Scientist: The target is the ribonuclease P protein component from Crocinitomicaceae: MNQGFGKEYKLCSRKIIDALFNEGEGIKSYPFMIRYQITSLPKEIPFQIVITAPKRNFKRAVDRNRIKRLMREVFRKNRHQLEERLQKSNQQLALFIMYTGREMPDYSLIELKLQKALLKLNEALQIEN

The starting nanobody, numbered sequentially along its chain, is: EVQLVESGGGLVQPGGSLRLSCAASGFTFSDYYMSWVRQAPGKGLEWIGRISYDGSPYYNPSLESLVTISRDNSKNTLYLQMNSLRAEDTATYYCARGEYYGAFFPELLDYWGQGTTVTVSS

Here is the predicted structure of the unmutated complex.
Amino acid sequence: MNQGFGKEYKLCSRKIIDALFNEGEGIKSYPFMIRYQITSLPKEIPFQIVITAPKRNFKRAVDRNRIKRLMREVFRKNRHQLEERLQKSNQQLALFIMYTGREMPDYSLIELKLQKALLKLNEALQIEN
Amino acid sequence: EVQLVESGGGLVQPGGSLRLSCAASGFTFSDYYMSWVRQAPGKGLEWIGRISYDGSPYYNPSLESLVTISRDNSKNTLYLQMNSLRAEDTATYYCARGEYYGAFFPELLDYWGQGTTVTVSS
């Protein structure tokens, strides 16, 4: 079981990100918005992800970085079902998750709400062919 | 300093056409996705479309038949061509700069122009 969250999981390809926004699917689960797409990635890993907090809502970089750190930690602890599914189906996933709330969240809020959003994502992937 | 200045708004009759411009300065224009967003009176923001740094546009599907987005990187200018305008197209139109993965989400548009007002009325 890989518990690491290294840079190989960071989605950086402009081409893949562009396709994700143009052709990908969306999930809304307040305070999160998710875009996702089953697609080939440049590395032999089950997924690559963008985790973000928007500059328009949080002007200070320190606030955005704190939100992103909380989201990464919760995602890291809750990624196993998604990763196992992708590995068994031999699929790769491009993933984008944005915090859309206006208030600074604490860990408990992120944990509760992101777990719910990830449940919706896993359900959506079970239906898609 | 990043600056985005829209122009070309005004009064137009139904069925008419209008071309909006957005002059950009204070950043390397060709490195950024650019977006058009509008806000009708008393309504929320409606995303019109975005254009990648190489000029490939992507549109809100509900507006795709009415609009064309283009850019001229040599002039640091973004354009919005609108055709067959209707009263429901009355709005303030904003030019905005996005991060690389652009802007289904207005929250990812970090700099906005002041807007230019388009009024469609007979």

Every gain, loss or lack of change discussed here, like every structure, is computed rather than measured.

What does F104W do in the binder's CDR3?

Colleague: It ranks worse. Tryptophan enlarges the aromatic side chain, but neither this mutant nor the starting design has a reliable placement on the target, so contacts cannot explain the loss.

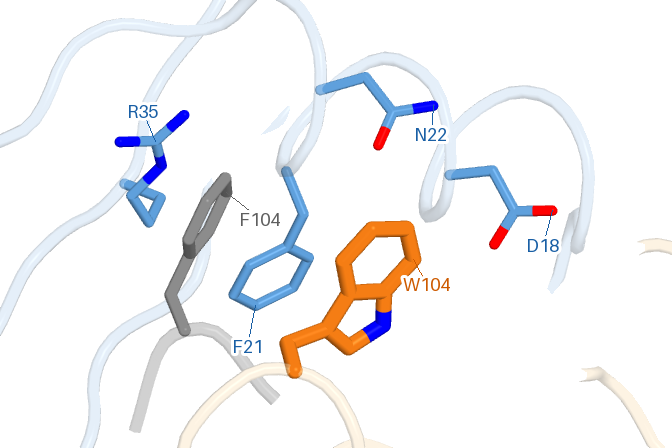
F104W is shown with target Asp18, Phe21, Asn22 and Arg35, the old side chain in gray, the new in orange and target residues in blue. Only one of the repeated predictions is pictured each time, with dashes for its possible hydrogen bonds; the description keeps to bonds found in a majority of the models.

Scientist: And D110Q, which removes a negative charge from CDR3?

Colleague: That is expected to hurt, and the binding mode is still uncertain. The starting design remains the template, the best so far, on which each mutant is built.

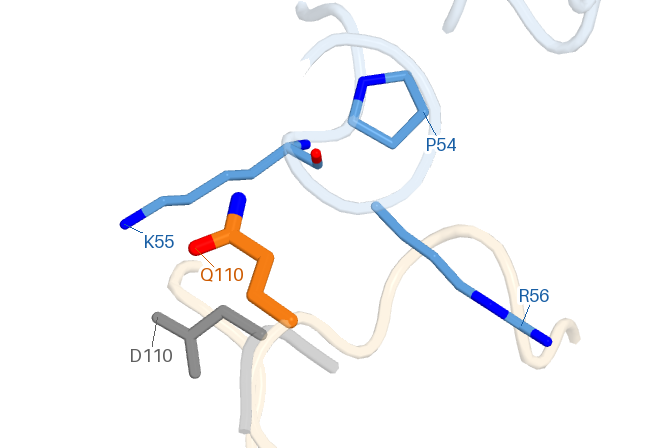
D110Q is shown with target Pro54, Lys55 and Arg56.

Scientist: How about F104I+P106Q in the same loop?

Colleague: The pair is inferior by the score. It gives up an aromatic ring and a backbone-restraining proline, but there is no dependable structure to interpret.

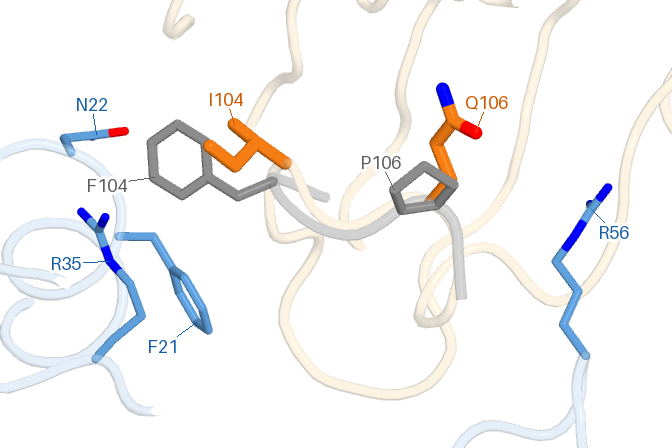
F104I+P106Q appears with target Phe21, Asn22, Arg35 and Arg56.

Scientist: D31R+R50Y adds an arginine to CDR1 and removes one from CDR2. What follows?

Colleague: It ranks worse. With the docking unresolved, I cannot blame either charge change in particular.

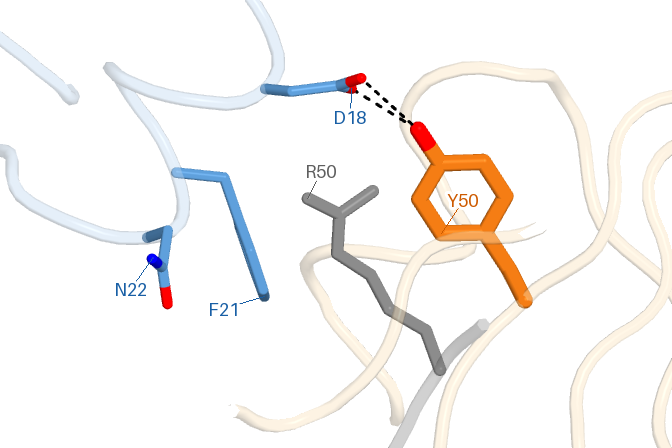
R50Y is drawn with target Asp18, Phe21 and Asn22.

Scientist: What about D31Q+Y100S+E107N, across CDR1 and CDR3?

Colleague: Together they are expected to hurt. Two acids become neutral amides and a large ring gives way to a small serine, again without trustworthy contacts.

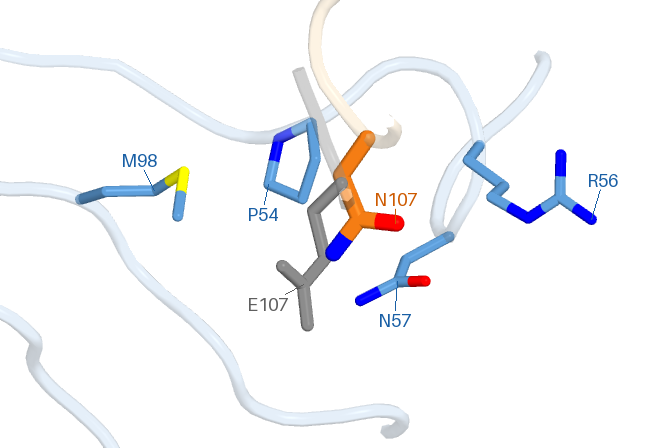
E107N appears with target Pro54, Arg56, Asn57 and Met98.

Scientist: How does Y58Q fare in CDR2?

Colleague: It ranks worse. A flexible amide in place of the ring leaves the binder's position unsettled, so the cause is unclear.

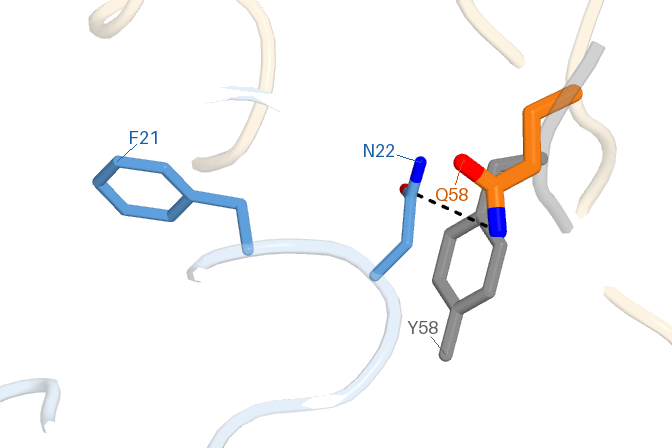
Y58Q is shown with target Phe21 and Asn22.

Scientist: And Y33N+Y58T, in CDR1 and CDR2?

Colleague: By the score, it is inferior. Two tyrosines become smaller polar residues, no convincing complex emerges, and the starting design stays the template.

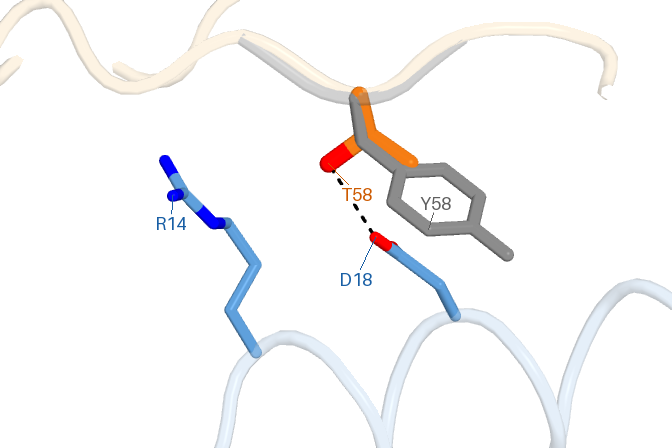
Y58T appears with target Arg14 and Asp18, the old binder laid onto the new pose.

Scientist: What happens with Y58K+A103T, in CDR2 and CDR3?

Colleague: It ranks better and becomes the template. The binder now has a credible placement, with its Thr103 against Phe21 on a target helix, while its Lys58 makes no consistent contact. Threonine may offer that ring more surface than alanine, but neither mutation is tested alone, so the credit belongs to the pair.

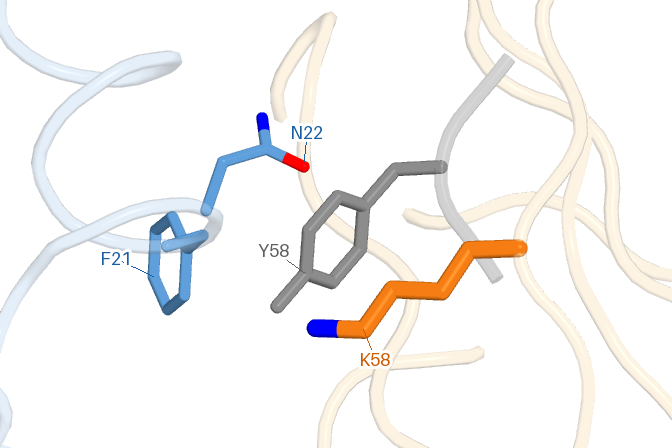
Y58K is drawn with target Phe21 and Asn22.

Scientist: What does Y101E+L108I+Y111P do to CDR3?

Colleague: It is expected to hurt, and the placement becomes uncertain again. In the template, binder Tyr101 lies against target Arg14, binder Leu108 meets target Phe21, Phe96 and Met98, and binder Tyr111 grazes target Lys55. Isoleucine's branching may fit that hydrophobic patch less well, though the new acid or proline could also be responsible.

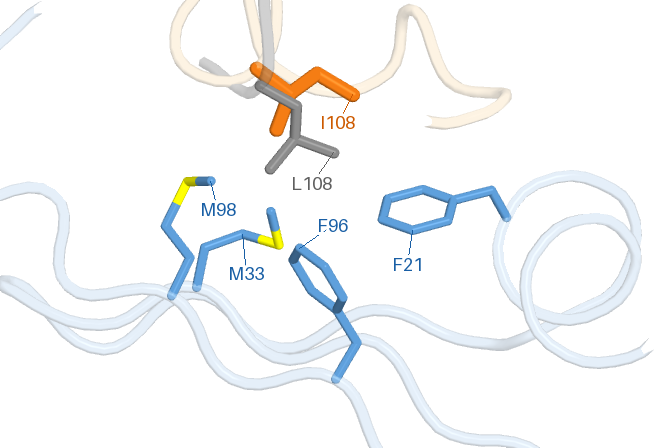
L108I is shown with target Phe21, Met33, Phe96 and Met98.

Scientist: And Y53H+G102R, in CDR2 and CDR3?

Colleague: That ranks far worse, with no reliable docking. The template's Tyr53 rests against target Arg14 and Asp18 and hydrogen-bonds to the latter, while its Gly102 just reaches target Asp18 and Phe21. A long arginine may not fit where glycine sits, and histidine may fail to replace the tyrosine's contacts.

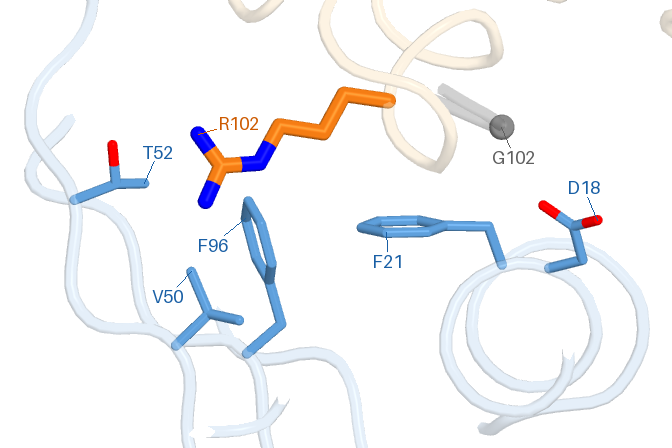
G102R appears with target Asp18, Phe21, Val50, Thr52 and Phe96, the mutant laid onto the earlier design's pose.

Scientist: How does Y53T+T103S+F104Y compare, in those same loops?

Colleague: It is inferior by the score and cannot be placed with confidence. Besides removing the binder ring next to target Arg14 and Asp18, it alters two residues that lean on target Phe21. Losing a methyl at one and adding a hydroxyl at the other may suit that nonpolar partner poorly.

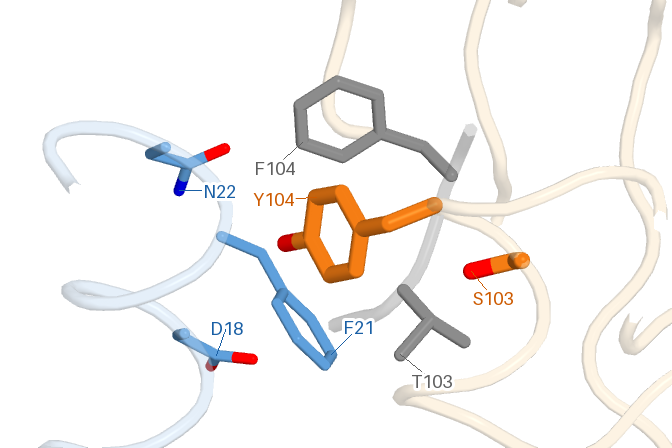
T103S+F104Y is drawn with target Asp18, Phe21 and Asn22.

Scientist: What about Y101P alone, in CDR3?

Colleague: It is superior by the score and is carried forward. Where tyrosine meets target Arg14, proline settles against target Ile17 and Phe21. Its compact, nonpolar ring plausibly suits this helix face and may stiffen the loop.

Other contacts shift too. Binder Tyr33 switches its hydrogen bond from target Asn22 to Asp18, which binder Tyr53 releases. Binder Glu107 gains contact with target Pro54, while binder Arg97 comes near target Lys55, a potentially repulsive pairing.

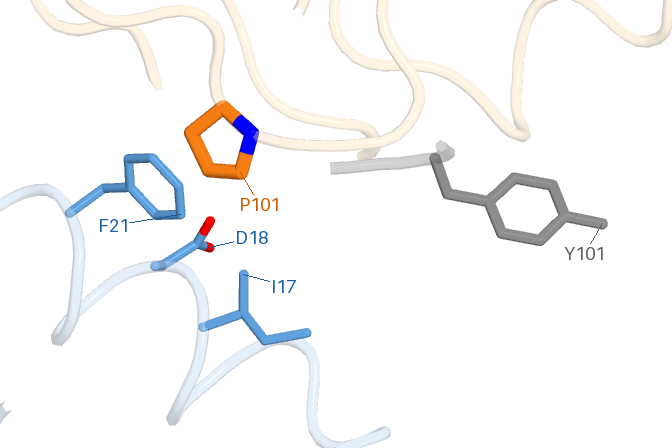
Y101P appears with target Ile17, Asp18 and Phe21, the old binder laid onto the new pose.

Scientist: What is the effect of Y100M+E107Y+L109W, also in CDR3?

Colleague: It is expected to hurt badly, and the binding mode is no longer clear. The template's Tyr100 covers target Ile17, Val50 and Phe96, its Glu107 lies against target Pro54 and Met98, and its Leu109 brushes target Arg56. Removing a well-seated ring while adding two bulky ones elsewhere may spoil the fit, but the effects cannot be separated.

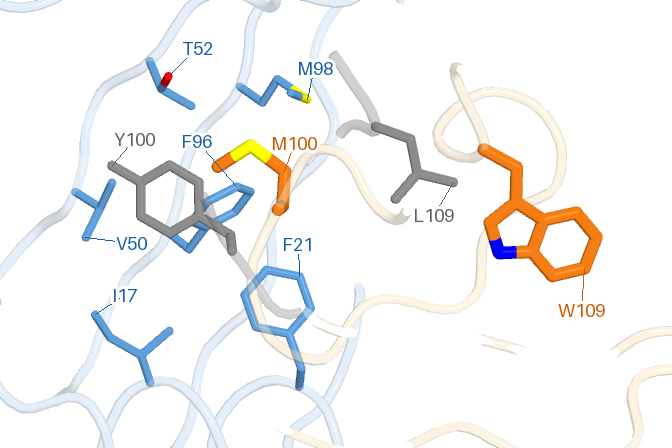
Y100M+L109W is shown with target Ile17, Phe21, Val50, Thr52, Phe96 and Met98.

Scientist: And the CDR3 neighbours, F105Y+P106L?

Colleague: They rank about the same, so the template stands. Binder Tyr105 keeps phenylalanine's contacts with target Phe21 and Met33 and adds Arg35, while either residue at binder position 106 only skims target Arg56. An extra contact need not improve a design.

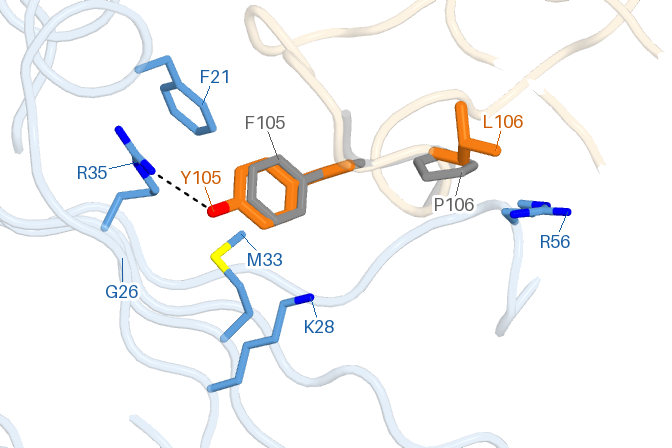
F105Y+P106L appears with target Phe21, Gly26, Lys28, Met33, Arg35 and Arg56.

Scientist: How does G98A+F104P+F105Y fare in that loop?

Colleague: It ranks better, giving a new template. Binder Pro104 sits against target Phe21, whereas Phe104 in the outgoing template has no persistent contact. Binder Tyr105 again adds target Arg35, and binder position 98 has no stable partner before or after.

Elsewhere, binder Arg50 trades a hydrogen bond to target Asn22 for a salt bridge with Asp18, and binder Tyr100 now touches and hydrogen-bonds to target Thr52. Binder Arg97 is no longer close to target Lys55, though binder Pro101 loses target Phe21. I suspect the loop seats more favorably, but no single mutation can claim that.

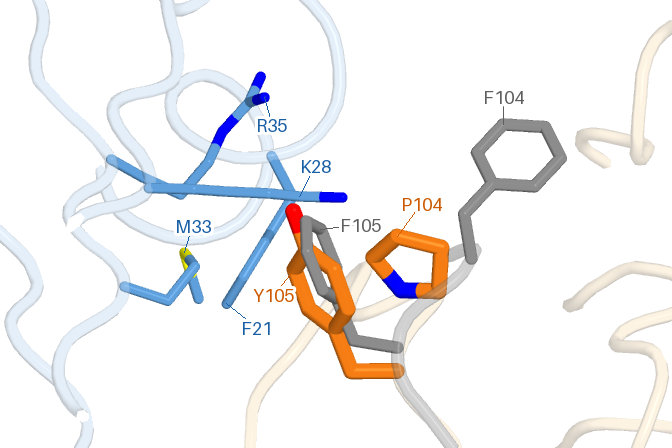
F104P+F105Y is drawn with target Phe21, Lys28, Met33 and Arg35.

Scientist: What does R50S+K58H do in CDR2?

Colleague: It ranks worse. Serine loses binder Arg50's salt bridge to target Asp18, although binder Ser52 picks up a hydrogen bond to that acid. Binder His58 keeps lysine's contact with target Asn22 and adds a hydrogen bond.

These neutral bonds may not repay the lost charge pair, but CDR3 changes as well. For instance, its Tyr100 loses the hydrogen bond to target Thr52, and its Pro104 leaves target Phe21.

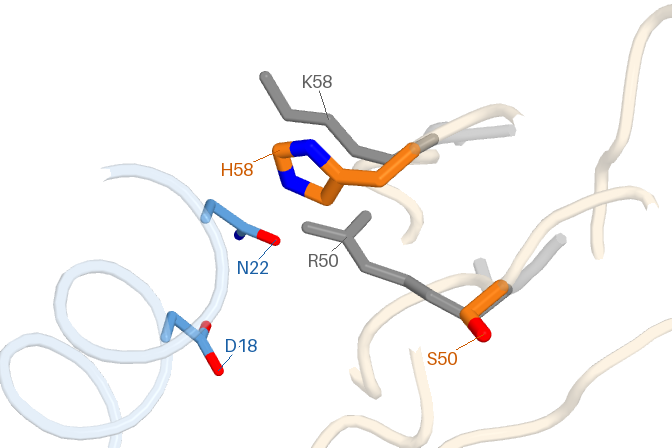
R50S+K58H is shown with target Asp18 and Asn22.

Scientist: And P101K+L108D, in CDR3?

Colleague: It is far inferior by the score, with no dependable placement. The template's Pro101 contacts target Arg14 and Ile17, and its Leu108 nestles among target Phe21, Pro54, Phe96 and Met98. Burying aspartate in that oily patch is probably costly, and lysine may be repelled by target Arg14.

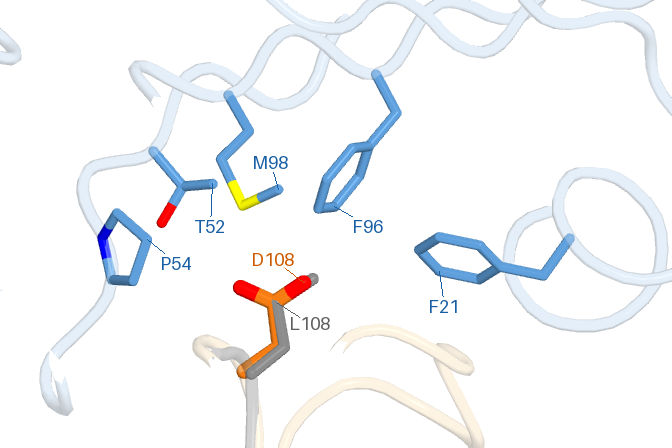
L108D appears with target Phe21, Thr52, Pro54, Phe96 and Met98, the mutant laid onto the earlier design's pose.

Scientist: What about Y53T+P106L, in CDR2 and CDR3?

Colleague: The pair is expected to help and is kept. Before and after, binder position 53 only grazes target Arg14 and position 106 only grazes target Arg56, so contacts do not explain the gain. Both mutations also occur in earlier mutants that bring no improvement, suggesting that the template and accompanying changes matter.

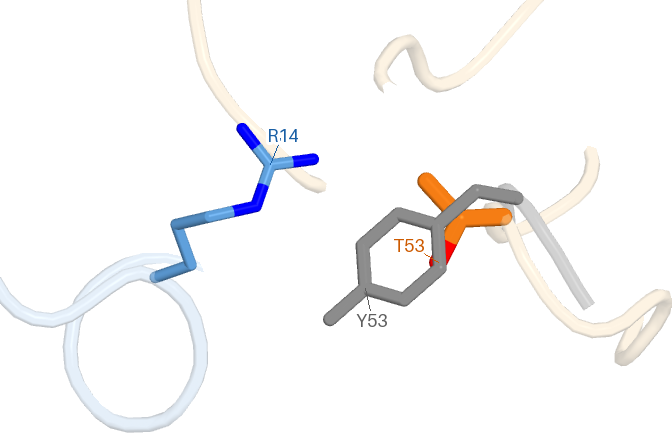
Y53T is drawn with target Arg14.

Scientist: Which design is best overall?

Colleague: That one, which ranks far better than the start and has a confidently predicted interface. It carries Y53T+Y58K+G98A+Y101P+A103T+F104P+F105Y+P106L: EVQLVESGGGLVQPGGSLRLSCAASGFTFSDYYMSWVRQAPGKGLEWIGRISTDGSPKYNPSLESLVTISRDNSKNTLYLQMNSLRAEDTATYYCARAEYPGTPYLELLDYWGQGTTVTVSS

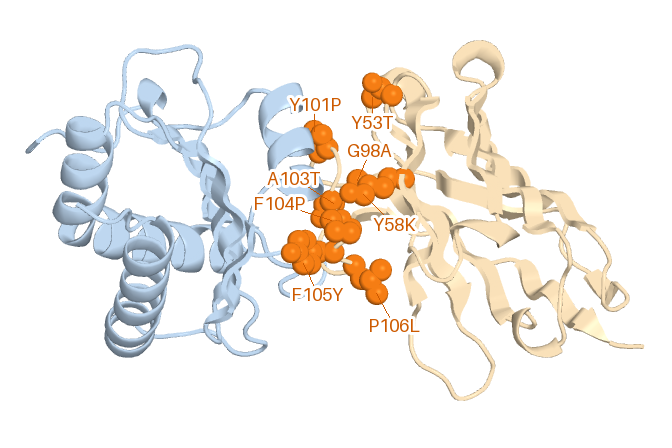
The final complex shows the target in pale blue and the binder in pale orange, with side chains that differ from the start as orange spheres.

Scientist: So what does this target want from a binder?

Colleague: The predictions favor a CDR3 that covers target Phe21 and the neighbouring strands with largely nonpolar surface. Binder Tyr100 supplies a ring and a hydrogen bond to target Thr52, binder Leu108 fills the hydrophobic patch, and binder Tyr105 extends to target Met33 and Arg35. The binder's compact Pro101, Thr103 and Pro104 line the target helix.

Around that core, they favor polar partners for target Asp18: a positive charge from binder Arg50 and a hydrogen bond from binder Tyr33. They disfavor mutants that put charge at binder positions 101 or 108, add bulk at 102, or remove Tyr100 or Arg50, although each of those warnings comes from several mutations made together.